Designing a minibinder against an endonuclease domain-containing protein

A protein surface that mixes apolar and charged groups sets a binder two tasks: to shield the apolar side chains from water, and to accommodate the charges beside them. The largely helical site considered here, on an endonuclease domain-containing protein from Paracoccaceae, posed this problem for an 80-residue minibinder. All structures and outcomes were computed, so statements about binding describe predicted interface quality and were not tested by experiment.

Target sequence: MQQTDLSKSRARHMRKEITPAERALWSVLRNLRFKGLKVRRQVPIGPYIADFYCADHRLIIEADGSGHGSPRDAQRDQWLATQGFRVLRLWNQEVLTNLPGCLATITCHTPEH

Starting binder sequence: GLEDLTPREIRRMIVRYGRLVTLAETQDFQARIRRLLPGEGISDDEIPFLAIITAIVQKALGRRLTDDEVVRFVRALRRQ

Structure prediction before any mutation:
């Protein structure tokens, strides 16, 4: 993929409006300081933009609206895995209806040092 | 009291009980926190987080928290 195509993809992602699920996730993630966890939003990682990123655990957290894996998502996740990142993908409906369960999942993936 | 729960204890409760908390329980605590702690400078962005953690703690205890317990716990949680 040429660099120009990747730049267009990143530009479109950065102009994307925050979804209700992303807003709900952020309301929890921004407050995880009580366990020493620092989470950032909209983080550039290689050719991609991560919805949420926790550097201490190399953990990417994504809100997913499709409900099914796309070839692009699989390619992205595979590339990130080769770079040592872990991707935790949460379905938007689950975020909006079961945020405490999503928090439990995130907590399992972010053990204390 | 609940205000003495450590971050490690709360983390264990999140893992064990988070999936058992319902949306209705969370919404109830959002309303309850707004009613019990007005003027505490709690932003709308904090309310979902505070409500979720408090609901998880209630689930872990297996009984309804008193208003005093909610107030003390939320204040303690915010100081962390």
């Amino acid at each position: 993929m040429q660099q120009t195509d990747l730049s267009k993809s990143r530009a479109r992602h950065m102009r994307k409006e925050i979804t209700p699920a992303e807003r709900a996730l952020w309301s929890v993630l921004r407050n995880l300081r009580f366990k020493g966890l620092k989470v950032r939003r909209q983080v550039p990682i290689g050719p991609y933009i991560a919805d949420f990123y926790c550097a201490d655990h190399r953990l990417i957290i994504e809100a997913d609206g499709s409900g099914h894996g796309s070839p692009r998502d699989a390619q992205r996740d595979q590339w990130l895995a080769t770079q040592g990142f872990r991707v935790l993908r949460l379905w938007n409906q689950e975020v909006l209806t079961n945020l405490p369960g999503c928090l439990a999942t995130i907590t399992c993936h972010t053990p204390e040092h | 009291g609940l205000e003495d729960l450590t971050p490690r204890e709360i983390r264990r409760m999140i893992v064990r009980y988070g999936r058992l908390v319902t949306l209705a329980e969370t919404q109830d605590f959002q309303a309850r926190i707004r009613r019990l702690l007005p003027g505490e400078g709690i932003s709308d962005d904090e309310i979902p987080f505070l409500a979720i953690i408090t609901a998880i703690v209630q689930k872990a205890l297996g009984r309804r928290l008193t208003d005093d317990e909610v107030v003390r716990f939320v204040r303690a949680l915010r100081r962390q």

In the starting model, binder helix 1 laid Ile14 and Val15 against the target stretch from Leu103 to Cys108, with Arg11 and Arg19 forming hydrogen bonds on either side. From binder helix 3, Asp45 paired with target Arg30, Pro48 met target Ser27, Phe49 lay against target Val28, Asn31 and Phe34, and Ile52 covered target Leu99 and Pro100. A script chose the substitutions, and each variant was built from and compared with the best design so far, the incumbent.

1. Leu23 to Gln, Ala31 to Arg and Ile53 to Leu were predicted to be tolerated, with essentially no change, and the incumbent stayed. Before and after, binder position 23 in helix 2 only grazed target Leu96 and Thr97, position 53 grazed target Leu103, and position 31 had no lasting contact. Such peripheral placement probably explained the neutral result.

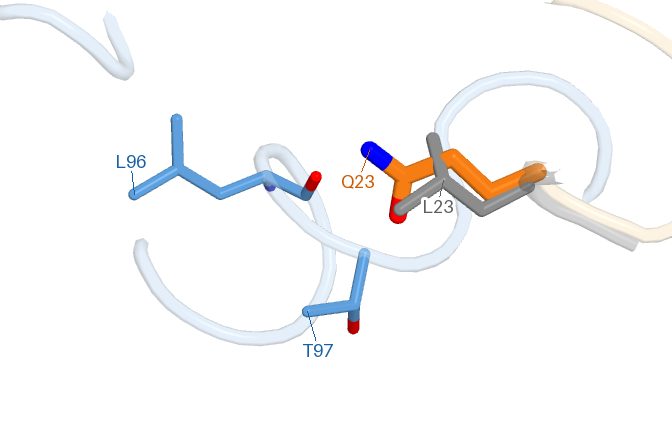
Leu23 to Gln, with the old side chain gray, the new one orange, and target Leu96 and Thr97 blue. The close-ups each come from a single predicted structure, whose polar contacts are dashed; the discussion ignores those that don't recur across predictions.

2. Val15 to Leu, Gly18 to Leu and Ile52 to Phe were predicted to be severely damaging, and the binder could not be placed reliably. Binder Val15 and Ile52 had already rested against the target, while Gly18 had lain close to target Pro100, Gly101 and Ala104. Every substitution added bulk, which suggested crowding.

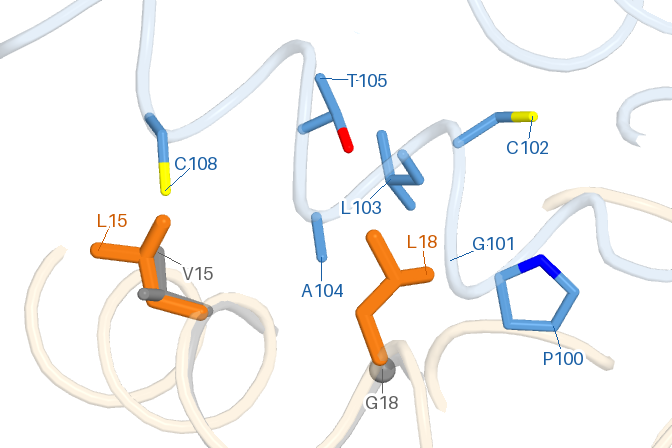
Gly18 to Leu and Val15 to Leu, overlaid on the incumbent's pose near target Gly101, Ala104 and Cys108.

3. Combining Ile14 to Val, Arg19 to Thr and Pro48 to His was predicted to diminish binding greatly, leaving no credible complex. Shorter side chains may have withdrawn binder position 14 from target Leu103, Ala104 and Thr107, and position 19 from its hydrogen bond with target Thr105. Histidine may also have fitted poorly against target Ser27.

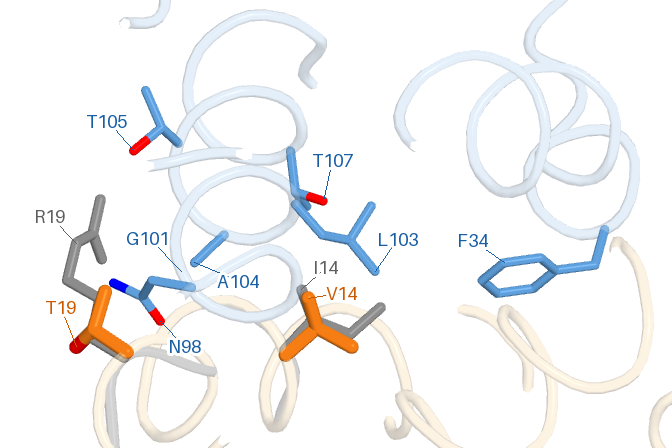
Ile14 to Val and Arg19 to Thr, superposed on the incumbent's pose beside target Leu103, Thr105 and Thr107.

4. Val15 to Arg, Pro48 to His and Phe49 to Asn were predicted to be highly damaging. No dependable pose emerged. Arginine brought length and charge where valine had met target Thr107 and Cys108, and asparagine removed the ring adjoining target Val28 and Phe34, so disrupted apolar packing was a plausible cause.

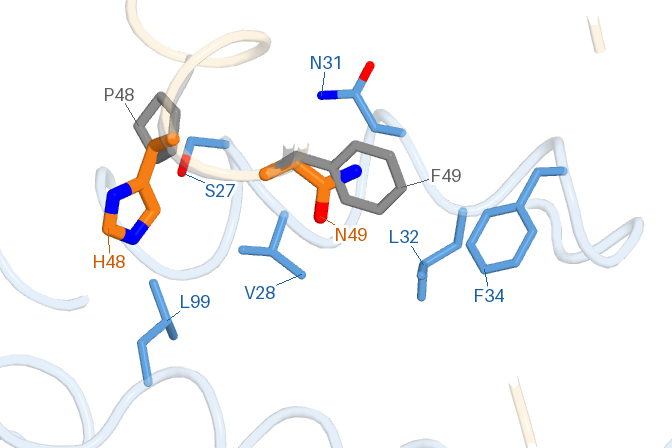
Phe49 to Asn and Pro48 to His, placed in the incumbent's pose by target Ser27, Val28 and Phe34.

5. Arg8 to Asn, Gly18 to Asn and Asp45 to Ser were predicted to diminish binding sharply, and the binder's placement became uncertain. The variant lacked the charges that had linked binder Arg8 to target Glu112 and binder Asp45 to target Arg30. Their loss could not be separated from the added bulk at position 18.

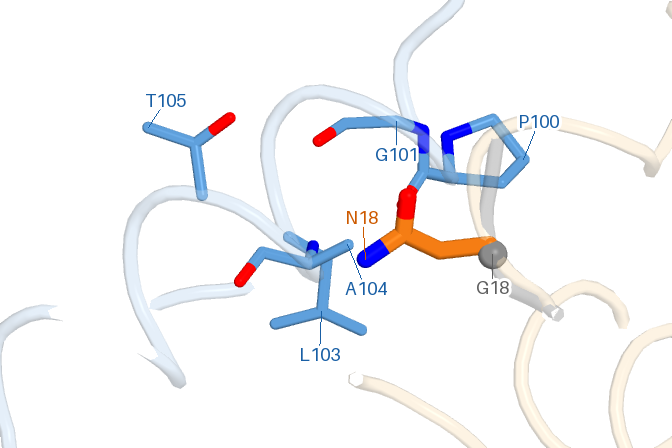
Gly18 to Asn, overlaid on the incumbent's pose near target Pro100, Gly101 and Ala104.

6. Pro7 to Asp with Leu23 to Lys was predicted to be severely damaging, yielding no well-defined complex. Binder Pro7 had only brushed target Phe34, and binder Leu23 had been equally marginal. Both substitutions introduced charge, but these faint contacts did not explain so large a loss.

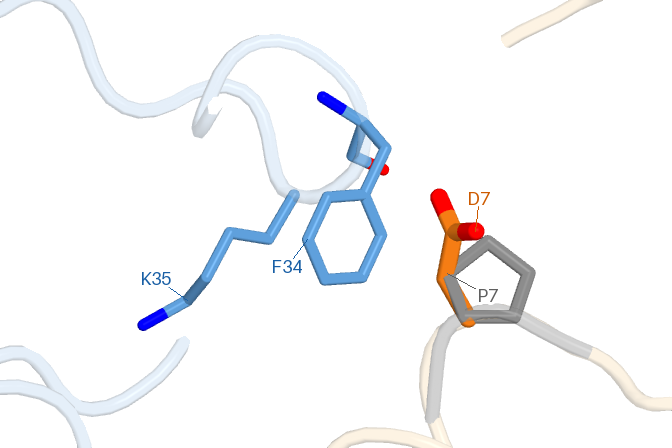
Pro7 to Asp, superposed on the incumbent's pose beside target Phe34 and Lys35.

7. Arg11 to Asp with Leu23 to Gln was predicted to boost binding, and this variant became the incumbent. Binder Arg11 had hydrogen-bonded to the backbone of target Thr107 and Thr110, but held its positive charge near target Lys35; aspartate formed a salt bridge with that lysine instead. Binder Gln23 now hydrogen-bonded to the backbone of target Leu96 and leaned on Thr97. Elsewhere, binder Asp45 and Glu46 engaged target Arg33, while binder Ile10, Ile14 and Phe49 lost some packing. Relief of repulsion probably contributed, although neither substitution was tested alone.

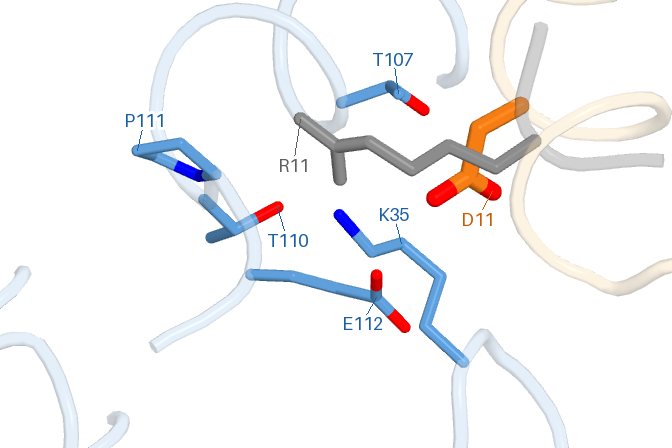
Arg11 to Asp, with target Lys35, Thr107 and Thr110.

8. Pro7 to Val, Asp11 to Thr and Leu61 to Ala were predicted to be advantageous, and were carried forward alongside Gln23. Binder Val7 settled against target Phe34 and Lys35, Thr11 gave up the salt bridge, and position 61 remained out of contact. Binder Ile10 and Ile14 recovered their packing and Arg19 reached target Ala104, while the contacts with target Arg33 disappeared. Better apolar coverage along helix 1 may have outweighed the lost ion pairs.

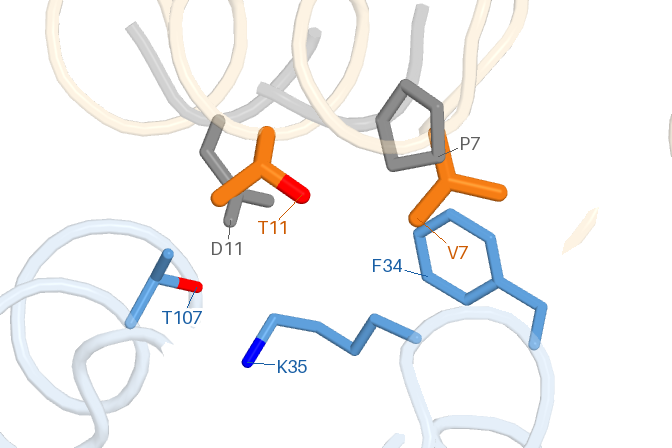
Asp11 to Thr and Pro7 to Val, with target Phe34, Lys35 and Thr107.

9. Ile14 to Tyr and Phe49 to Trp were predicted to diminish binding greatly, and no reliable arrangement was found. Binder Ile14 had fitted against target Leu103, Ala104 and Thr107, and binder Phe49 against target Asn31 and Phe34. The larger aromatic groups possibly exceeded the space available.

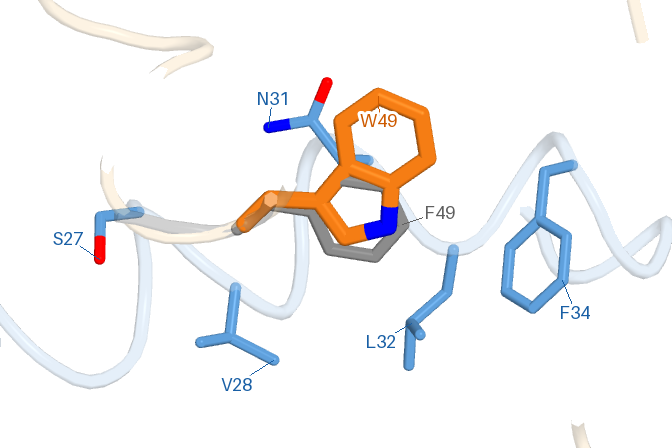
Phe49 to Trp, placed in the incumbent's pose near target Val28, Asn31 and Phe34.

10. Phe49 to Leu with Leu77 to Val was predicted to be highly damaging. Binder Leu49 still met target Phe34 but exchanged target Asn31 for Val28. In binder helix 4, Val77 no longer reached target Phe34 as leucine had. Hydrophobicity alone thus seemed insufficient here, with size and shape probably mattering too.

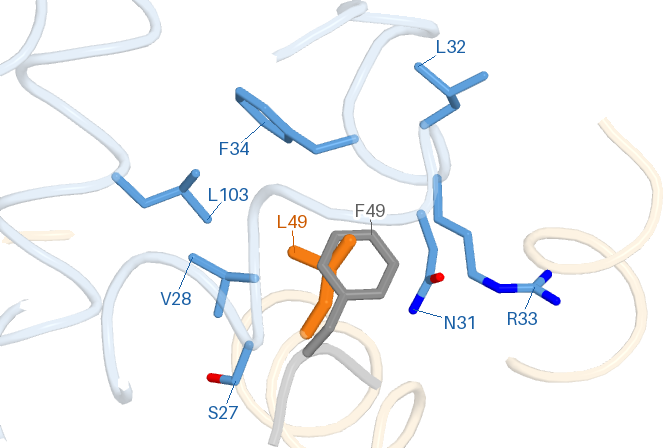
Phe49 to Leu, with target Val28, Asn31 and Phe34.

11. Glu9 to Asp, Arg19 to Lys and Gln23 to Pro were predicted to diminish binding. Binder Lys19 kept the charge but lay against target Gly101, losing the contact with Ala104 and the hydrogen bond to Thr105. Binder Pro23, lacking a hydrogen-bond donor, lost the link to target Leu96. Position 9 had no steady contact in either form, so the lost hydrogen bonds offered the likelier explanation.

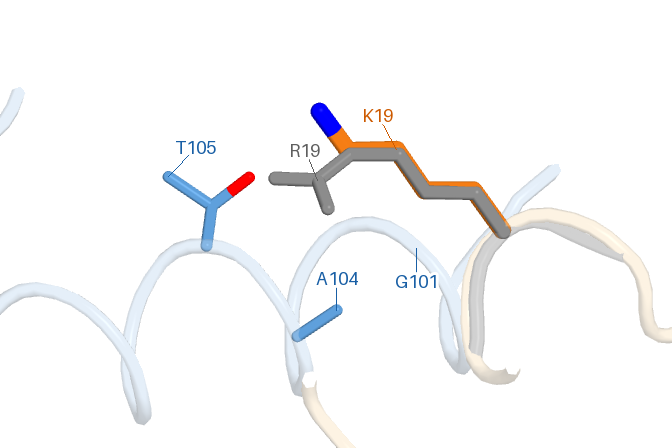
Arg19 to Lys, with target Gly101, Ala104 and Thr105.

12. Val7 to Glu, Thr26 to Val and Phe49 to Tyr were predicted to be damaging. Binder Val26 gained packing against target Pro100, and binder Tyr49 hydrogen-bonded to the backbone of target Asn31. However, binder Glu7 brought negative charge near target Glu112, and binder Leu77 lost contact with target Phe34. These costs may have exceeded the gains.

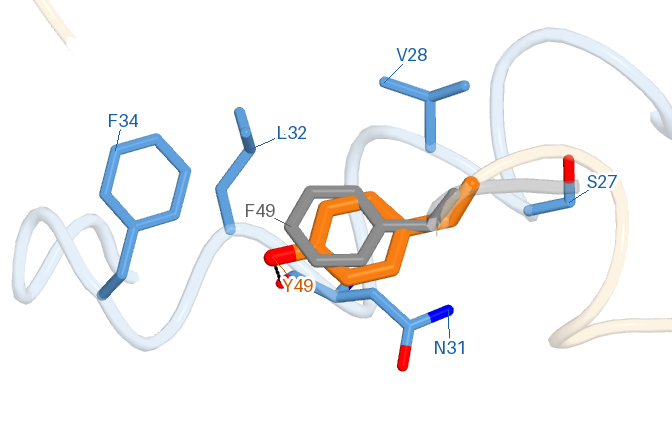
Phe49 to Tyr, with target Val28, Asn31 and Phe34.

13. Val7 to Tyr with Arg19 to Asn was predicted to diminish binding severely. The binder adopted a different pose, with its Tyr7 against target Asn98 and Pro100, and its Asn19 touching target Ser27 and hydrogen-bonding to Arg30. These contacts apparently made poor replacements for the original arrangement.

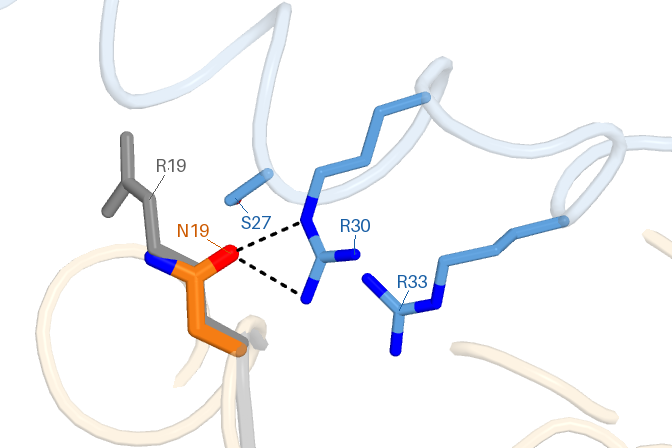
Arg19 to Asn beside target Ser27, Arg30 and Arg33, with the incumbent laid onto the variant's pose.

14. Ile14 to Arg and Arg19 to Ser were predicted to be very damaging, with no trustworthy placement of the binder. Arginine would carry charge into the largely apolar patch around target Leu103, and serine was probably too short to reach target Thr105.

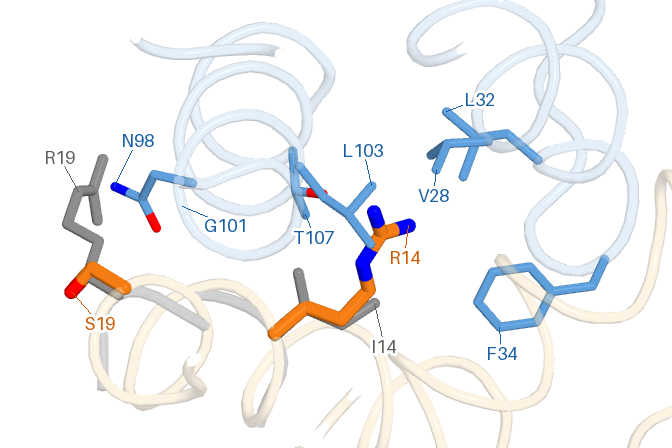
Ile14 to Arg and Arg19 to Ser, overlaid on the incumbent's pose near target Phe34, Gly101 and Leu103.

15. Gln23 to Asn with Leu77 to Asp was predicted to diminish binding. Binder Asn23 hydrogen-bonded to the backbone of target Leu96 and Thr97, and binder Asp45 gained a backbone hydrogen bond with target Asn31. Binder Asp77, however, scarcely reached target Phe34. Replacing an apolar neighbour of that ring with a carboxylate was the more plausible liability.

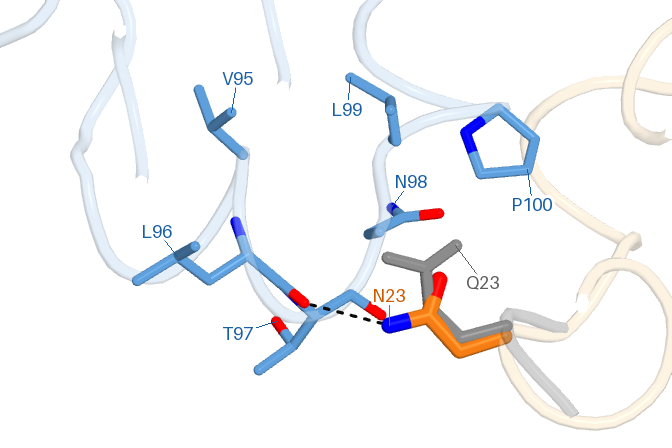
Gln23 to Asn, with target Leu96 and Thr97.

16. Arg8 to Asn, Ile14 to Val and Glu46 to Pro were predicted to be severely damaging, and no convincing complex formed. Binder Arg8 and Glu46 had made only glancing contacts. Valine may have loosened the packing around target Leu103, or proline may have distorted binder helix 3.

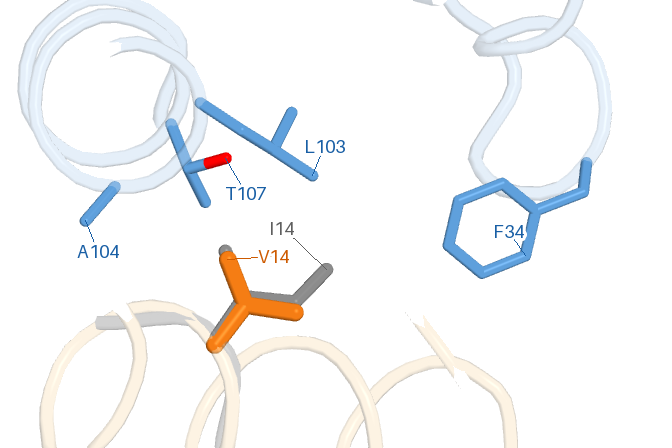
Ile14 to Val, superposed on the incumbent's pose beside target Leu103, Ala104 and Thr107.

The best design overall was variant 8, whose predicted interface was confidently modelled and far better than that of the start. Its net substitutions were Pro7 to Val, Arg11 to Thr, Leu23 to Gln and Leu61 to Ala.

Final binder sequence: GLEDLTVREITRMIVRYGRLVTQAETQDFQARIRRLLPGEGISDDEIPFLAIITAIVQKAAGRRLTDDEVVRFVRALRRQ

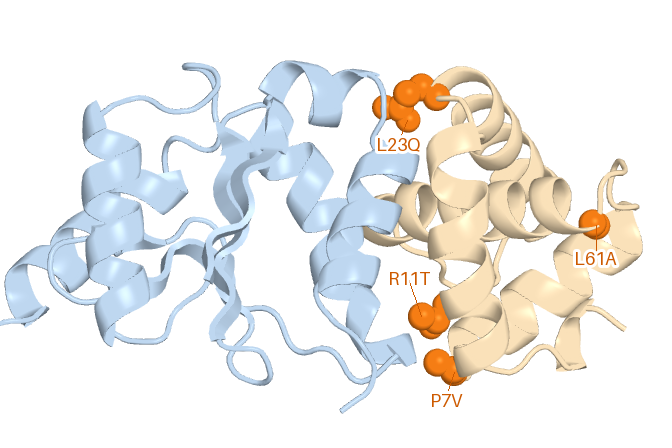
The final complex, with the target pale blue, the binder pale orange, and side chains that differ from the start as orange spheres.

The predictions favored closely fitted apolar packing, although substitutions always came in groups and individual preferences remain inferences. Target Phe34 was best served by binder Val7, Ile10, Phe49 and Leu77, with Gln80 alongside. The target stretch from Leu99 to Cys108 suited branched aliphatic side chains at binder Ile14, Val15, Val21 and Ile52, with glycine at position 18. Binder Pro48 remained against target Ser27.

Around this core, the models favored a long hydrogen-bond donor, binder Arg19, for target Thr105; an amide at binder position 23 for the backbone of target Leu96; and an acid at binder position 45 for target Arg30. Binder position 11 fared better as threonine or aspartate than as arginine. The predictions argued against placing like charges near target Lys35 or Glu112, adding bulk at binder positions 15, 18 and 52, and replacing binder Ile14, Arg19, Phe49 or Leu77, even with similar residues. Variants that gained hydrogen bonds while losing packing around target Phe34 were still predicted to bind less well.